The target is dihydroneopterin aldolase from Synergistota.

Target sequence: MLYTLVVEGMRFHAFHGSLEVERELGQVLDISINFSYRAEPGEEDLPEKTFPYQKAYEIVQSIVMNTKFRTAEALALAISRQLLKGCPTGEFVQTTIKRGQLYVPGVLDHVGVTVEVCREDLED

Starting minibinder sequence: SEEEKERIRRQMERIRENIERLRRKQEEILRENPDGEEAQLKLRMIEFLIEFLREDLKQLEWMLQQ

Co-folded model of the target and the binder:
Amino acid sequence: MLYTLVVEGMRFHAFHGSLEVERELGQVLDISINFSYRAEPGEEDLPEKTFPYQKAYEIVQSIVMNTKFRTAEALALAISRQLLKGCPTGEFVQTTIKRGQLYVPGVLDHVGVTVEVCREDLED
Amino acid sequence: SEEEKERIRRQMERIRENIERLRRKQEEILRENPDGEEAQLKLRMIEFLIEFLREDLKQLEWMLQQ
Repeated sequence: MLYTLVVEGMRFHAFHGSLEVERELGQVLDISINFSYRAEPGEEDLPEKTFPYQKAYEIVQSIVMNTKFRTAEALALAISRQLLKGCPTGEFVQTTIKRGQLYVPGVLDHVGVTVEVCREDLED
Repeated sequence: SEEEKERIRRQMERIRENIERLRRKQEEILRENPDGEEAQLKLRMIEFLIEFLREDLKQLEWMLQQ
């Protein structure tokens, strides 16, 4: 069976970005993941055969708080790779990063990026 | 665990440092040239970021009591 752990709306103040104001003041990044992992039939009620959201949160937090990337794409890729490394039964992950503070004339809710990484992408 | 609590304490210290840095930047803007469009945008951003960090700090304080 293929299951997807969904963790939405993880928010962090961090200093990722290419703009001086983003590096100087930081920004609040909204991060969501869809992490697909495999478990055998009959294992669905075994906690040790699942990927716990607390571990996923800790991995995301560790990357966000301990790195500095100029692009959301690079940050999302780094998070995705580490999530797959942290779960051997993980097959693919979709990581979305949204920002609410925009420097454009216009009306927008969010700008974001989604990265999809499969286990084969770790090997390059 | 004691390791988890120590990690939380270090995170709280970083948050306090970030709040203080933002307050100093706020004071600098107010002292130099607060009236421009860019300055007003930065002041609003700083207020929002400090509010976010204060809520984050409250949550971490609660977690230490567990």

All structures and binding effects described here are inferred by computation, not measured.

## Design 1: Arg7 and Arg21

The template, meaning the best design so far, is initially the starting binder. On its first helix, Arg7 grazes the target's Glu58 and Gln61, while Arg21 brushes Phe15. Is binding lost on swapping Arg7 to Lys and Arg21 to Tyr?

Result: No, binding is predicted to improve, and this becomes the template. Lys7 only grazes Glu58, but Tyr21 packs against the target's Phe15 and hydrogen bonds to the backbone of Glu24. An aromatic ring with a polar tip plausibly suits this spot, though the swaps are not tested separately.

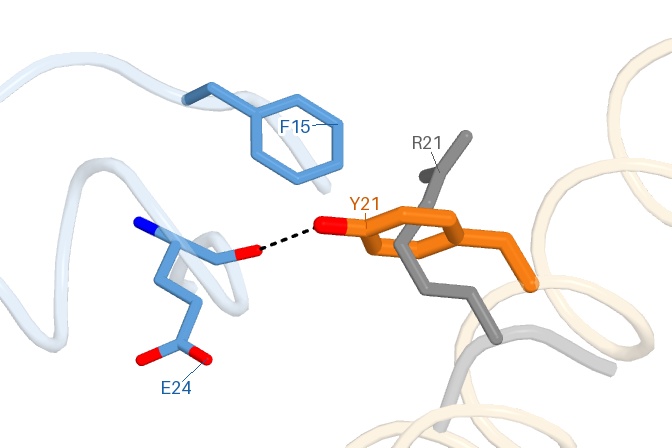
Arg21 to Tyr beside Phe15 and Glu24, with the old side chain gray, the new one orange and target residues blue. These views use one predicted model apiece and draw its polar contacts as dashes; a bond that most other predictions lack is treated as absent in the text.

## Design 2: Lys42 and Phe52

On the binder's second helix, Lys42 forms a salt bridge with the target's Glu24 and rests on Leu25. Phe52 lies against the target's strand residues Arg11, Phe12, His13 and Val28. Could swapping Lys42 to Glu and Phe52 to Leu give a tighter hold?

Result: No, the predicted hold is far looser, with no reliable pose. Glu42 would bring a negative charge toward Glu24, and leucine lacks the broad face of a ring. Either could contribute.

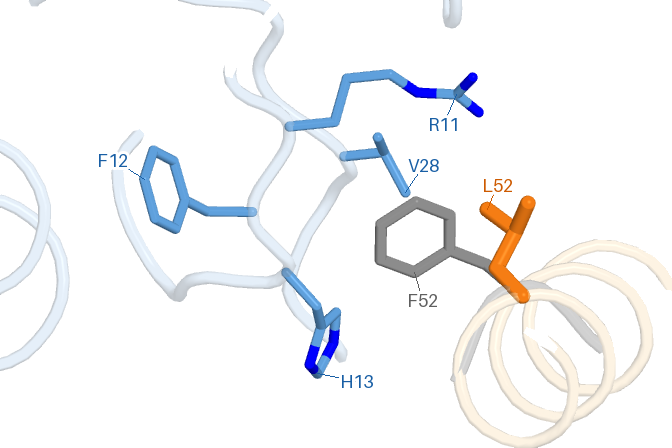
Phe52 to Leu, overlaid on the template's pose, with the target's Arg11, Phe12, His13 and Val28.

## Design 3: Lys25 and Phe52

The binder's Lys25 also pairs with the target's Glu24 and leans on Leu25, while Phe52 covers the strand patch around Phe12. Compared with the template, does swapping Lys25 to Ser and Phe52 to Leu improve binding?

Result: No, predicted binding declines sharply, and the binder's placement is uncertain. Serine is short and uncharged, so it cannot replace the salt bridge. Leu52 recurs from the previous design, which casts suspicion on it without isolating it.

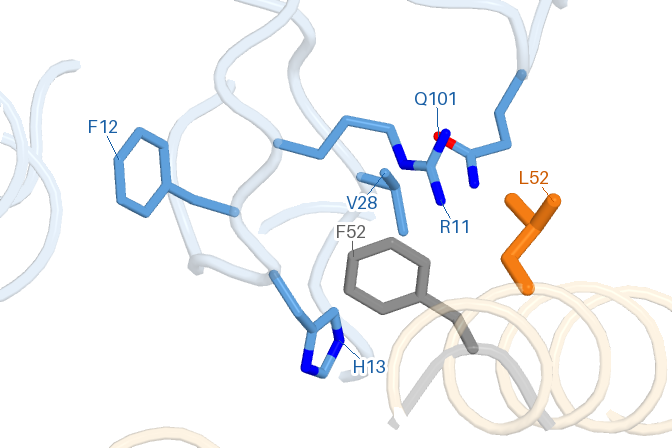
Phe52 to Leu near the target's Arg11, Phe12, His13, Val28 and Gln101.

## Design 4: Arg14 and Leu49

The binder's Arg14 skims the target's Met65 and Asn66, and Leu49 nestles against His13, Leu25 and Gln27. Does binding suffer on swapping Arg14 to Pro and Leu49 to Arg?

Result: Yes, it is predicted to fall steeply, and no trustworthy pose emerges. Proline may disrupt the first helix, and a long, charged arginine may fit poorly where leucine sat.

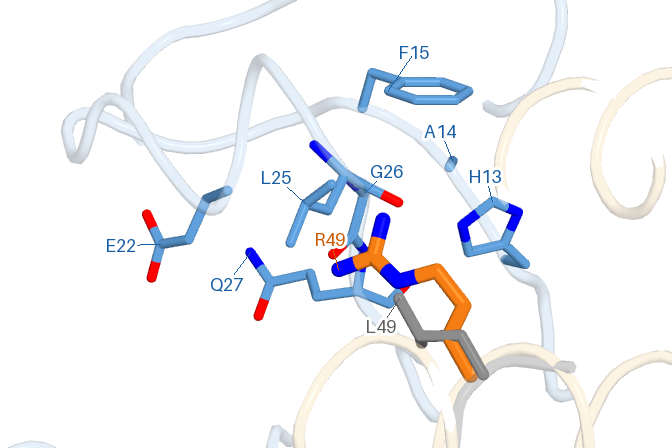
Leu49 to Arg, overlaid on the template's pose, among target residues including His13, Leu25, Gly26 and Gln27.

## Design 5: Lys25 and Met45

The binder's Lys25 bridges to the target's Glu24 and touches Leu25, while Met45 packs against Val21 and Leu25. Might swapping Lys25 to Arg and Met45 to Ser tighten the hold?

Result: No, the computed hold stays similar, and the template is unchanged. Arg25 keeps lysine's contacts, as befits another long, positive side chain. Ser45 gives up methionine's packing but hydrogen bonds to the target's Gln101, which may compensate.

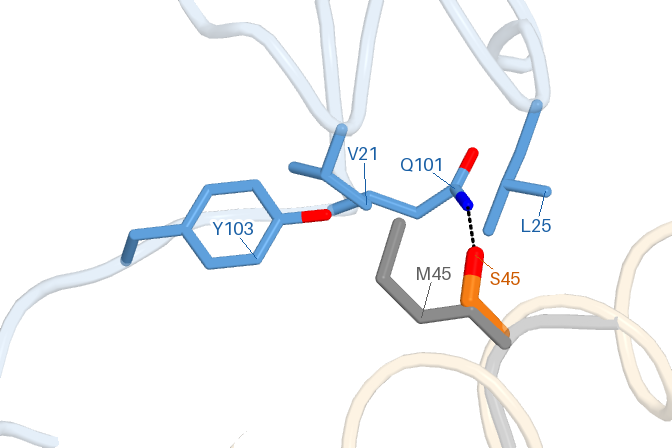
Met45 to Ser with the target's Val21, Leu25, Gln101 and Tyr103.

## Design 6: Phe52

The ring of the binder's Phe52 spans the target's Arg11, Phe12, His13 and Val28. Does swapping Phe52 to Ile improve on the template's binding?

Result: No, predicted binding is much weaker. Ile52 reaches only Val28. Nearby, the binder's Phe48 loses Val28 and Leu49 loses His13, and new hydrogen bonds from the first helix do not make up the loss. This lone swap suggests that being hydrophobic is not enough here: the patch seems to need a large, flat side chain.

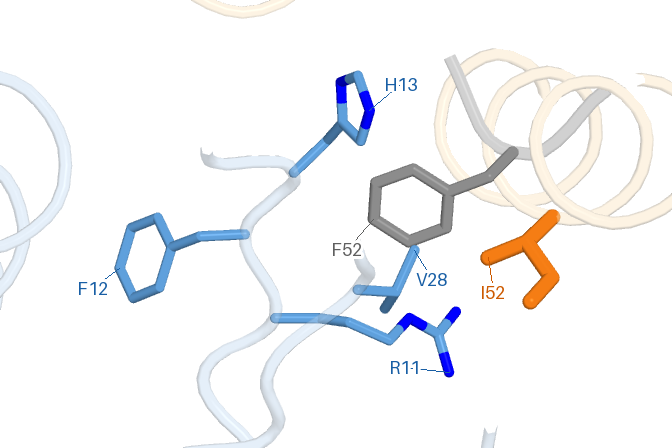
Phe52 to Ile against the target's Arg11, Phe12, His13 and Val28.

## Design 7: Gln11 and Leu53

The binder's Gln11 lightly touches the target's Tyr57 and Gln61, and Leu53 packs against His13. Is binding lost on swapping Gln11 to Lys and Leu53 to Gln?

Result: Yes, a large decline is predicted. Yet Lys11 hydrogen bonds to Tyr57, and Gln53 both packs against His13 and hydrogen bonds to it. The contacts do not explain the drop, a reminder that extra hydrogen bonds need not make a better design.

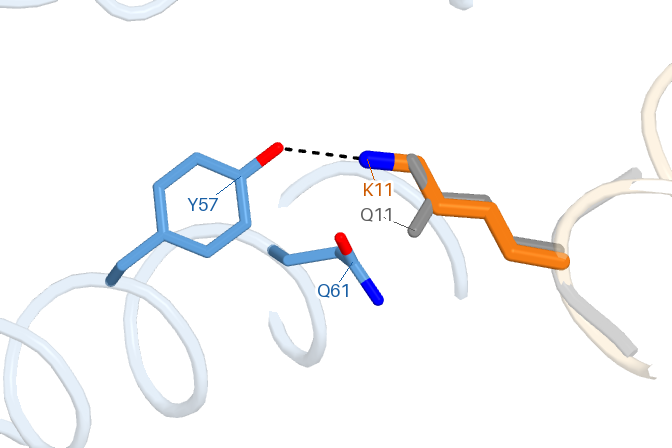
Gln11 to Lys near the target's Tyr57 and Gln61.

## Design 8: Lys7 and Leu49

The binder's Lys7 just reaches the target's Glu58, while Leu49 sits against His13, Leu25 and Gln27. Could swapping Lys7 to Glu and Leu49 to Phe strengthen the grip?

Result: No, the predicted grip is about the same, so the template stays. Glu7 lies against the like-charged Glu58, and Phe49 extends leucine's contacts to Gly26 and Val28. However, the binder's Phe48 loses Val28 and its Lys25 loses the target's Leu25, so gains and losses may cancel.

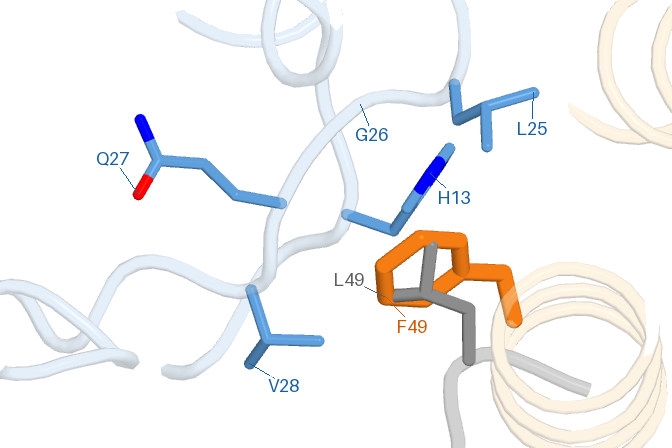
Leu49 to Phe with the target's His13, Leu25, Gly26, Gln27 and Val28.

## Design 9: Leu49

The binder's Leu49 meets the target's His13, Leu25 and Gln27 through packing alone. Compared with the template, does swapping Leu49 to Asn improve binding?

Result: Yes, predicted binding improves, and this is the new template. Asn49 still packs against His13, and now hydrogen bonds to it and to the backbone of the target's Leu25 and Gly26. The binder's Leu41 also settles against Tyr103. A compact amide likely satisfies polar groups that leucine and phenylalanine can only cover.

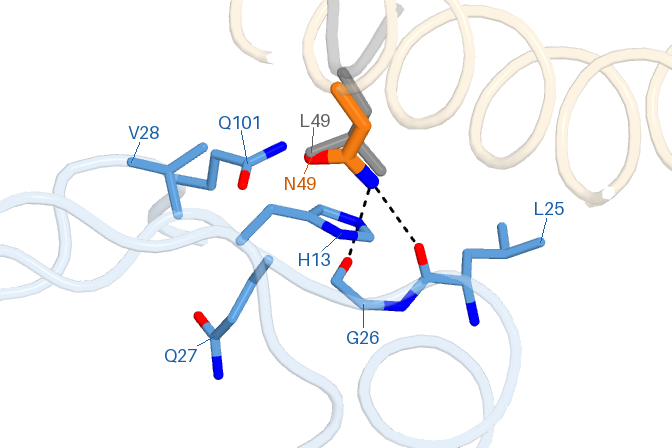
Leu49 to Asn with the target's His13, Leu25, Gly26, Gln27, Val28 and Gln101.

## Design 10: Lys42 and Asn49

The binder's Lys42 touches the target's Val21 and Leu25 and pairs with Glu24. Asn49 hydrogen bonds to His13 and the backbone of Leu25 and Gly26. Is binding weakened by swapping Lys42 to Pro and Asn49 to Arg?

Result: Yes, it is predicted to be far weaker, with no dependable pose. Proline removes a salt bridge and may kink the second helix, while arginine is probably too long to mimic asparagine. Both designs with Arg49 also carry a proline, so its own cost remains unclear.

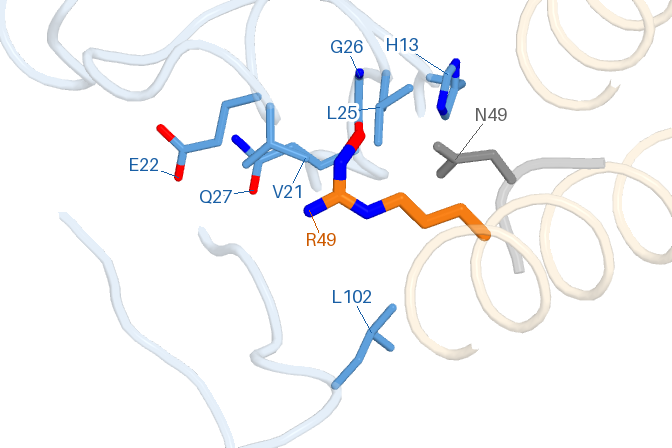
Asn49 to Arg among target residues including His13, Leu25, Gly26 and Gln27.

## Design 11: Asn49 and Phe52

The binder's Asn49 bonds to the target's His13, Leu25 and Gly26, and Phe52 covers Arg11, Phe12, His13 and Val28. Could swapping Asn49 to Asp and Phe52 to Gln give a firmer hold?

Result: No, the modelled hold is far looser. Asp49 shifts to Gln27 and Val28, hydrogen bonding to the latter's backbone, and Gln52 keeps only Val28. Aspartate's side chain cannot donate hydrogen bonds as asparagine's does, although losing the ring could be enough, judging by Ile52.

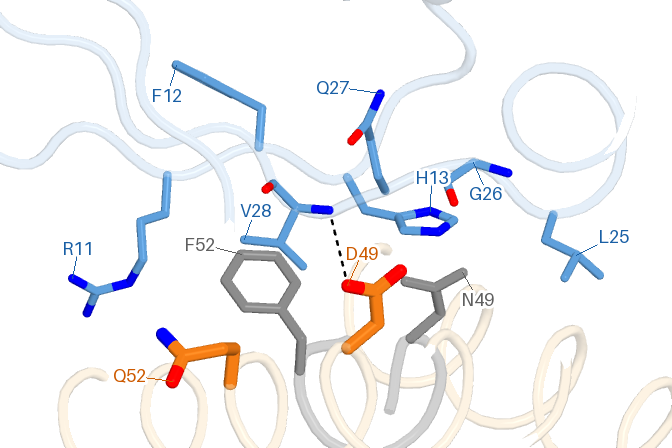
Asn49 to Asp and Phe52 to Gln beside the target's Arg11 to His13 and Leu25 to Val28.

## Design 12: Gln11 and Glu38

The binder's Gln11 now hydrogen bonds to the target's Gln61, while Glu38 has no lasting target contact. Does swapping Gln11 to Asp and Glu38 to Met improve on the template?

Result: Yes, computed binding is stronger, and this becomes the template. Asp11 keeps the bond to Gln61, the binder's Lys7 gains one to the same residue, and Met38 brushes the target's Val21. Aspartate may help orient Lys7, and methionine may suit a hydrophobic neighbour, but neither can be credited alone.

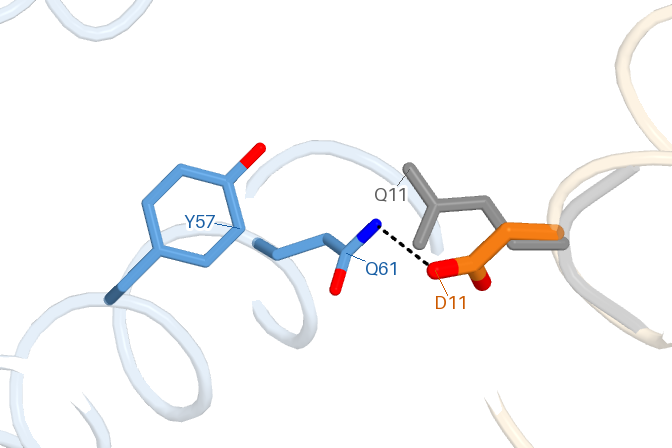
Gln11 to Asp near the target's Tyr57 and Gln61.

## Design 13: Tyr21 and Phe48

The binder's Tyr21 hydrogen bonds to the backbone of the target's Glu24, and Phe48 rests on Val28. Is binding lost on swapping Tyr21 to His and Phe48 to Lys?

Result: Yes, predicted binding declines. His21 preserves the backbone bond and packs against Phe15, whereas Lys48 makes no stable contact. Lost hydrophobic cover on Val28 is the likelier cause, though it is not isolated.

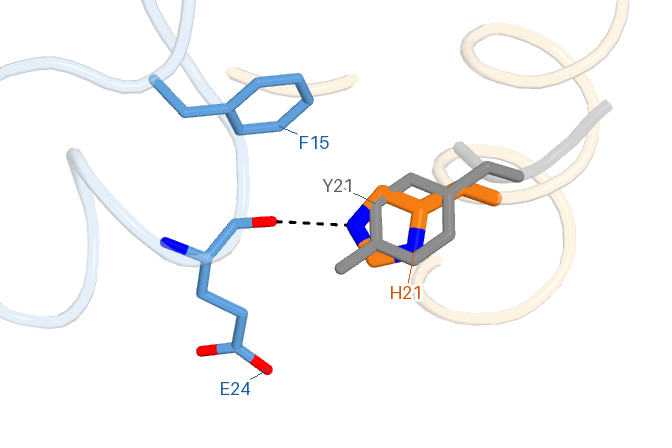
Tyr21 to His beside the target's Phe15 and Glu24.

## Design 14: Ile46 and Phe48

The binder's Ile46 packs against the target's Leu25, and Phe48 against Val28. Might swapping Ile46 to Leu and Phe48 to Trp tighten the hold?

Result: No, the hold is expected to loosen. Leu46 still meets Leu25, but Trp48 leaves Val28 for the target's Gly100 and Gln101. As with Lys48, losing Val28 accompanies a decline, which suggests that the larger ring is a poorer fit.

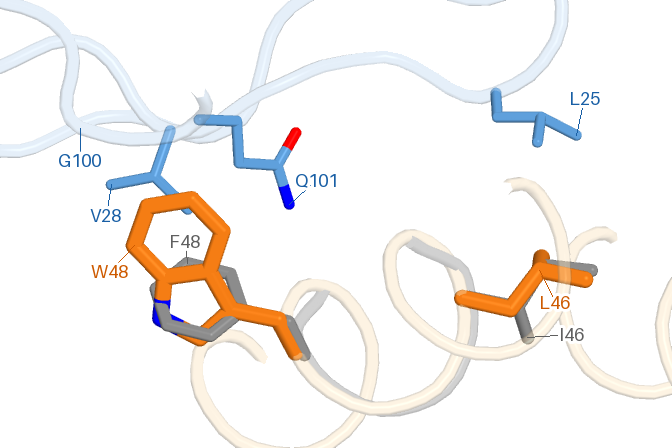
Phe48 to Trp and Ile46 to Leu with the target's Leu25, Val28, Gly100 and Gln101.

## Design 15: Lys25

The binder's Lys25 forms a salt bridge with the target's Glu24 and lies along Leu25. Compared with the template, does swapping Lys25 to Gly improve binding?

Result: No, predicted binding is weaker. Glycine loses both interactions and may also loosen the helix. Together with the serine and arginine variants, this points to a preference for a long, positive side chain.

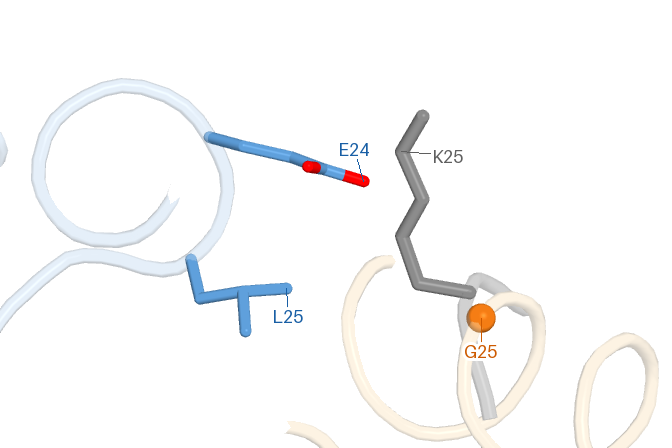
Lys25 to Gly opposite the target's Glu24 and Leu25.

## Design 16: Glu13 and Arg23

Neither Glu13 nor Arg23, on the binder's first helix, consistently touches the target. Does binding suffer on swapping Glu13 to Arg and Arg23 to Lys?

Result: No, it is predicted to be preserved, and the template stays. The new residues also stay clear of the target, which probably explains why even a charge reversal matters little.

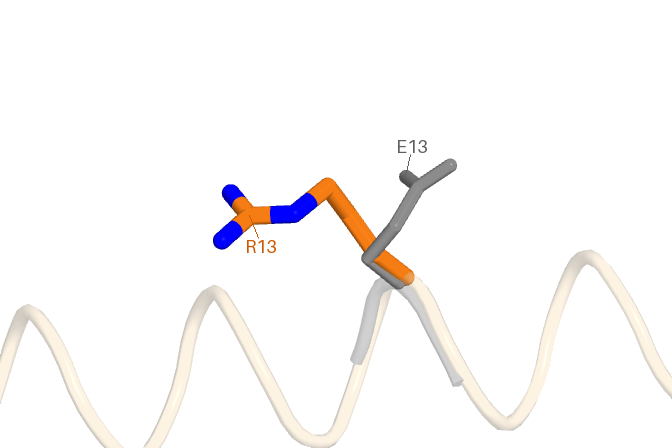
Glu13 to Arg, with no target residue close enough to draw.

## Design 17: Ile29 and Lys58

The binder's Ile29 and Lys58, one on each helix, have no persistent target contacts. Could swapping Ile29 to Val and Lys58 to Ala give a tighter hold?

Result: No, the predicted hold is similar, and the swaps are not kept. Neither smaller residue engages the target, so the interface presumably feels little change.

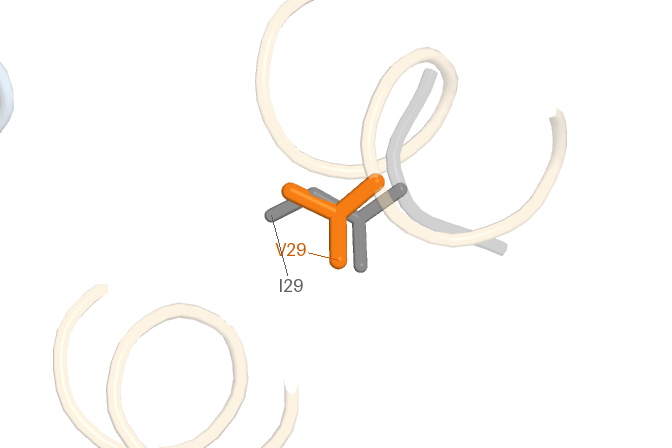
Ile29 to Val, with no target residue near enough to show.

## What the predictions favor

The best overall is Design 12, which carries Lys7, Asp11, Tyr21, Met38 and Asn49. Its interface is modelled with confidence, and it is predicted to bind far better than the starting binder.

Final sequence: SEEEKEKIRRDMERIRENIEYLRRKQEEILRENPDGEMAQLKLRMIEFNIEFLREDLKQLEWMLQQ

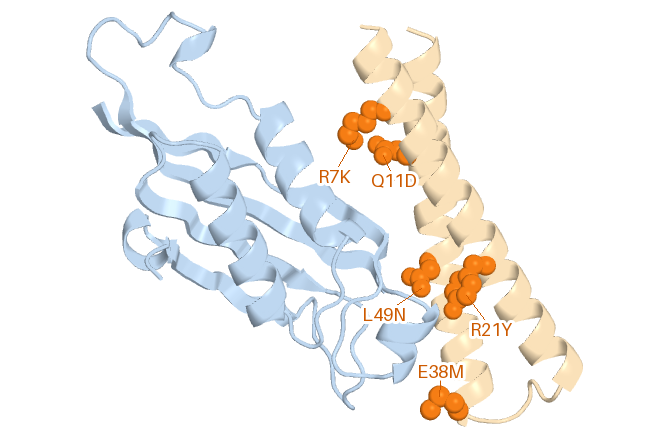
The final complex, with the target pale blue, the binder pale orange and side chains that differ from the start as orange spheres.

The clearest predicted preferences come from single swaps. Binder position 52 favors phenylalanine's flat ring over the target's Arg11, Phe12, His13 and Val28. Position 49 favors asparagine, a small amide that reaches the backbone of the target's Leu25 and Gly26. Position 25 favors a long, positive side chain beside Glu24.

Paired swaps give softer support for the binder's Lys42 near the target's Glu24, Phe48 on Val28 and Leu53 on His13. They also support a polar aromatic at position 21 by Glu24's backbone, and Lys7 and Asp11 bonding to Gln61. The binder's Leu22, Met45 and Ile46 give hydrophobic cover to the target's Leu25, although position 45 appears to allow serine.

The predictions argue against replacing Phe52 or stripping away Lys25's side chain and, less directly, against prolines within the helices, a negative charge facing Glu24, arginine at position 49 and swaps that take position 48 off Val28.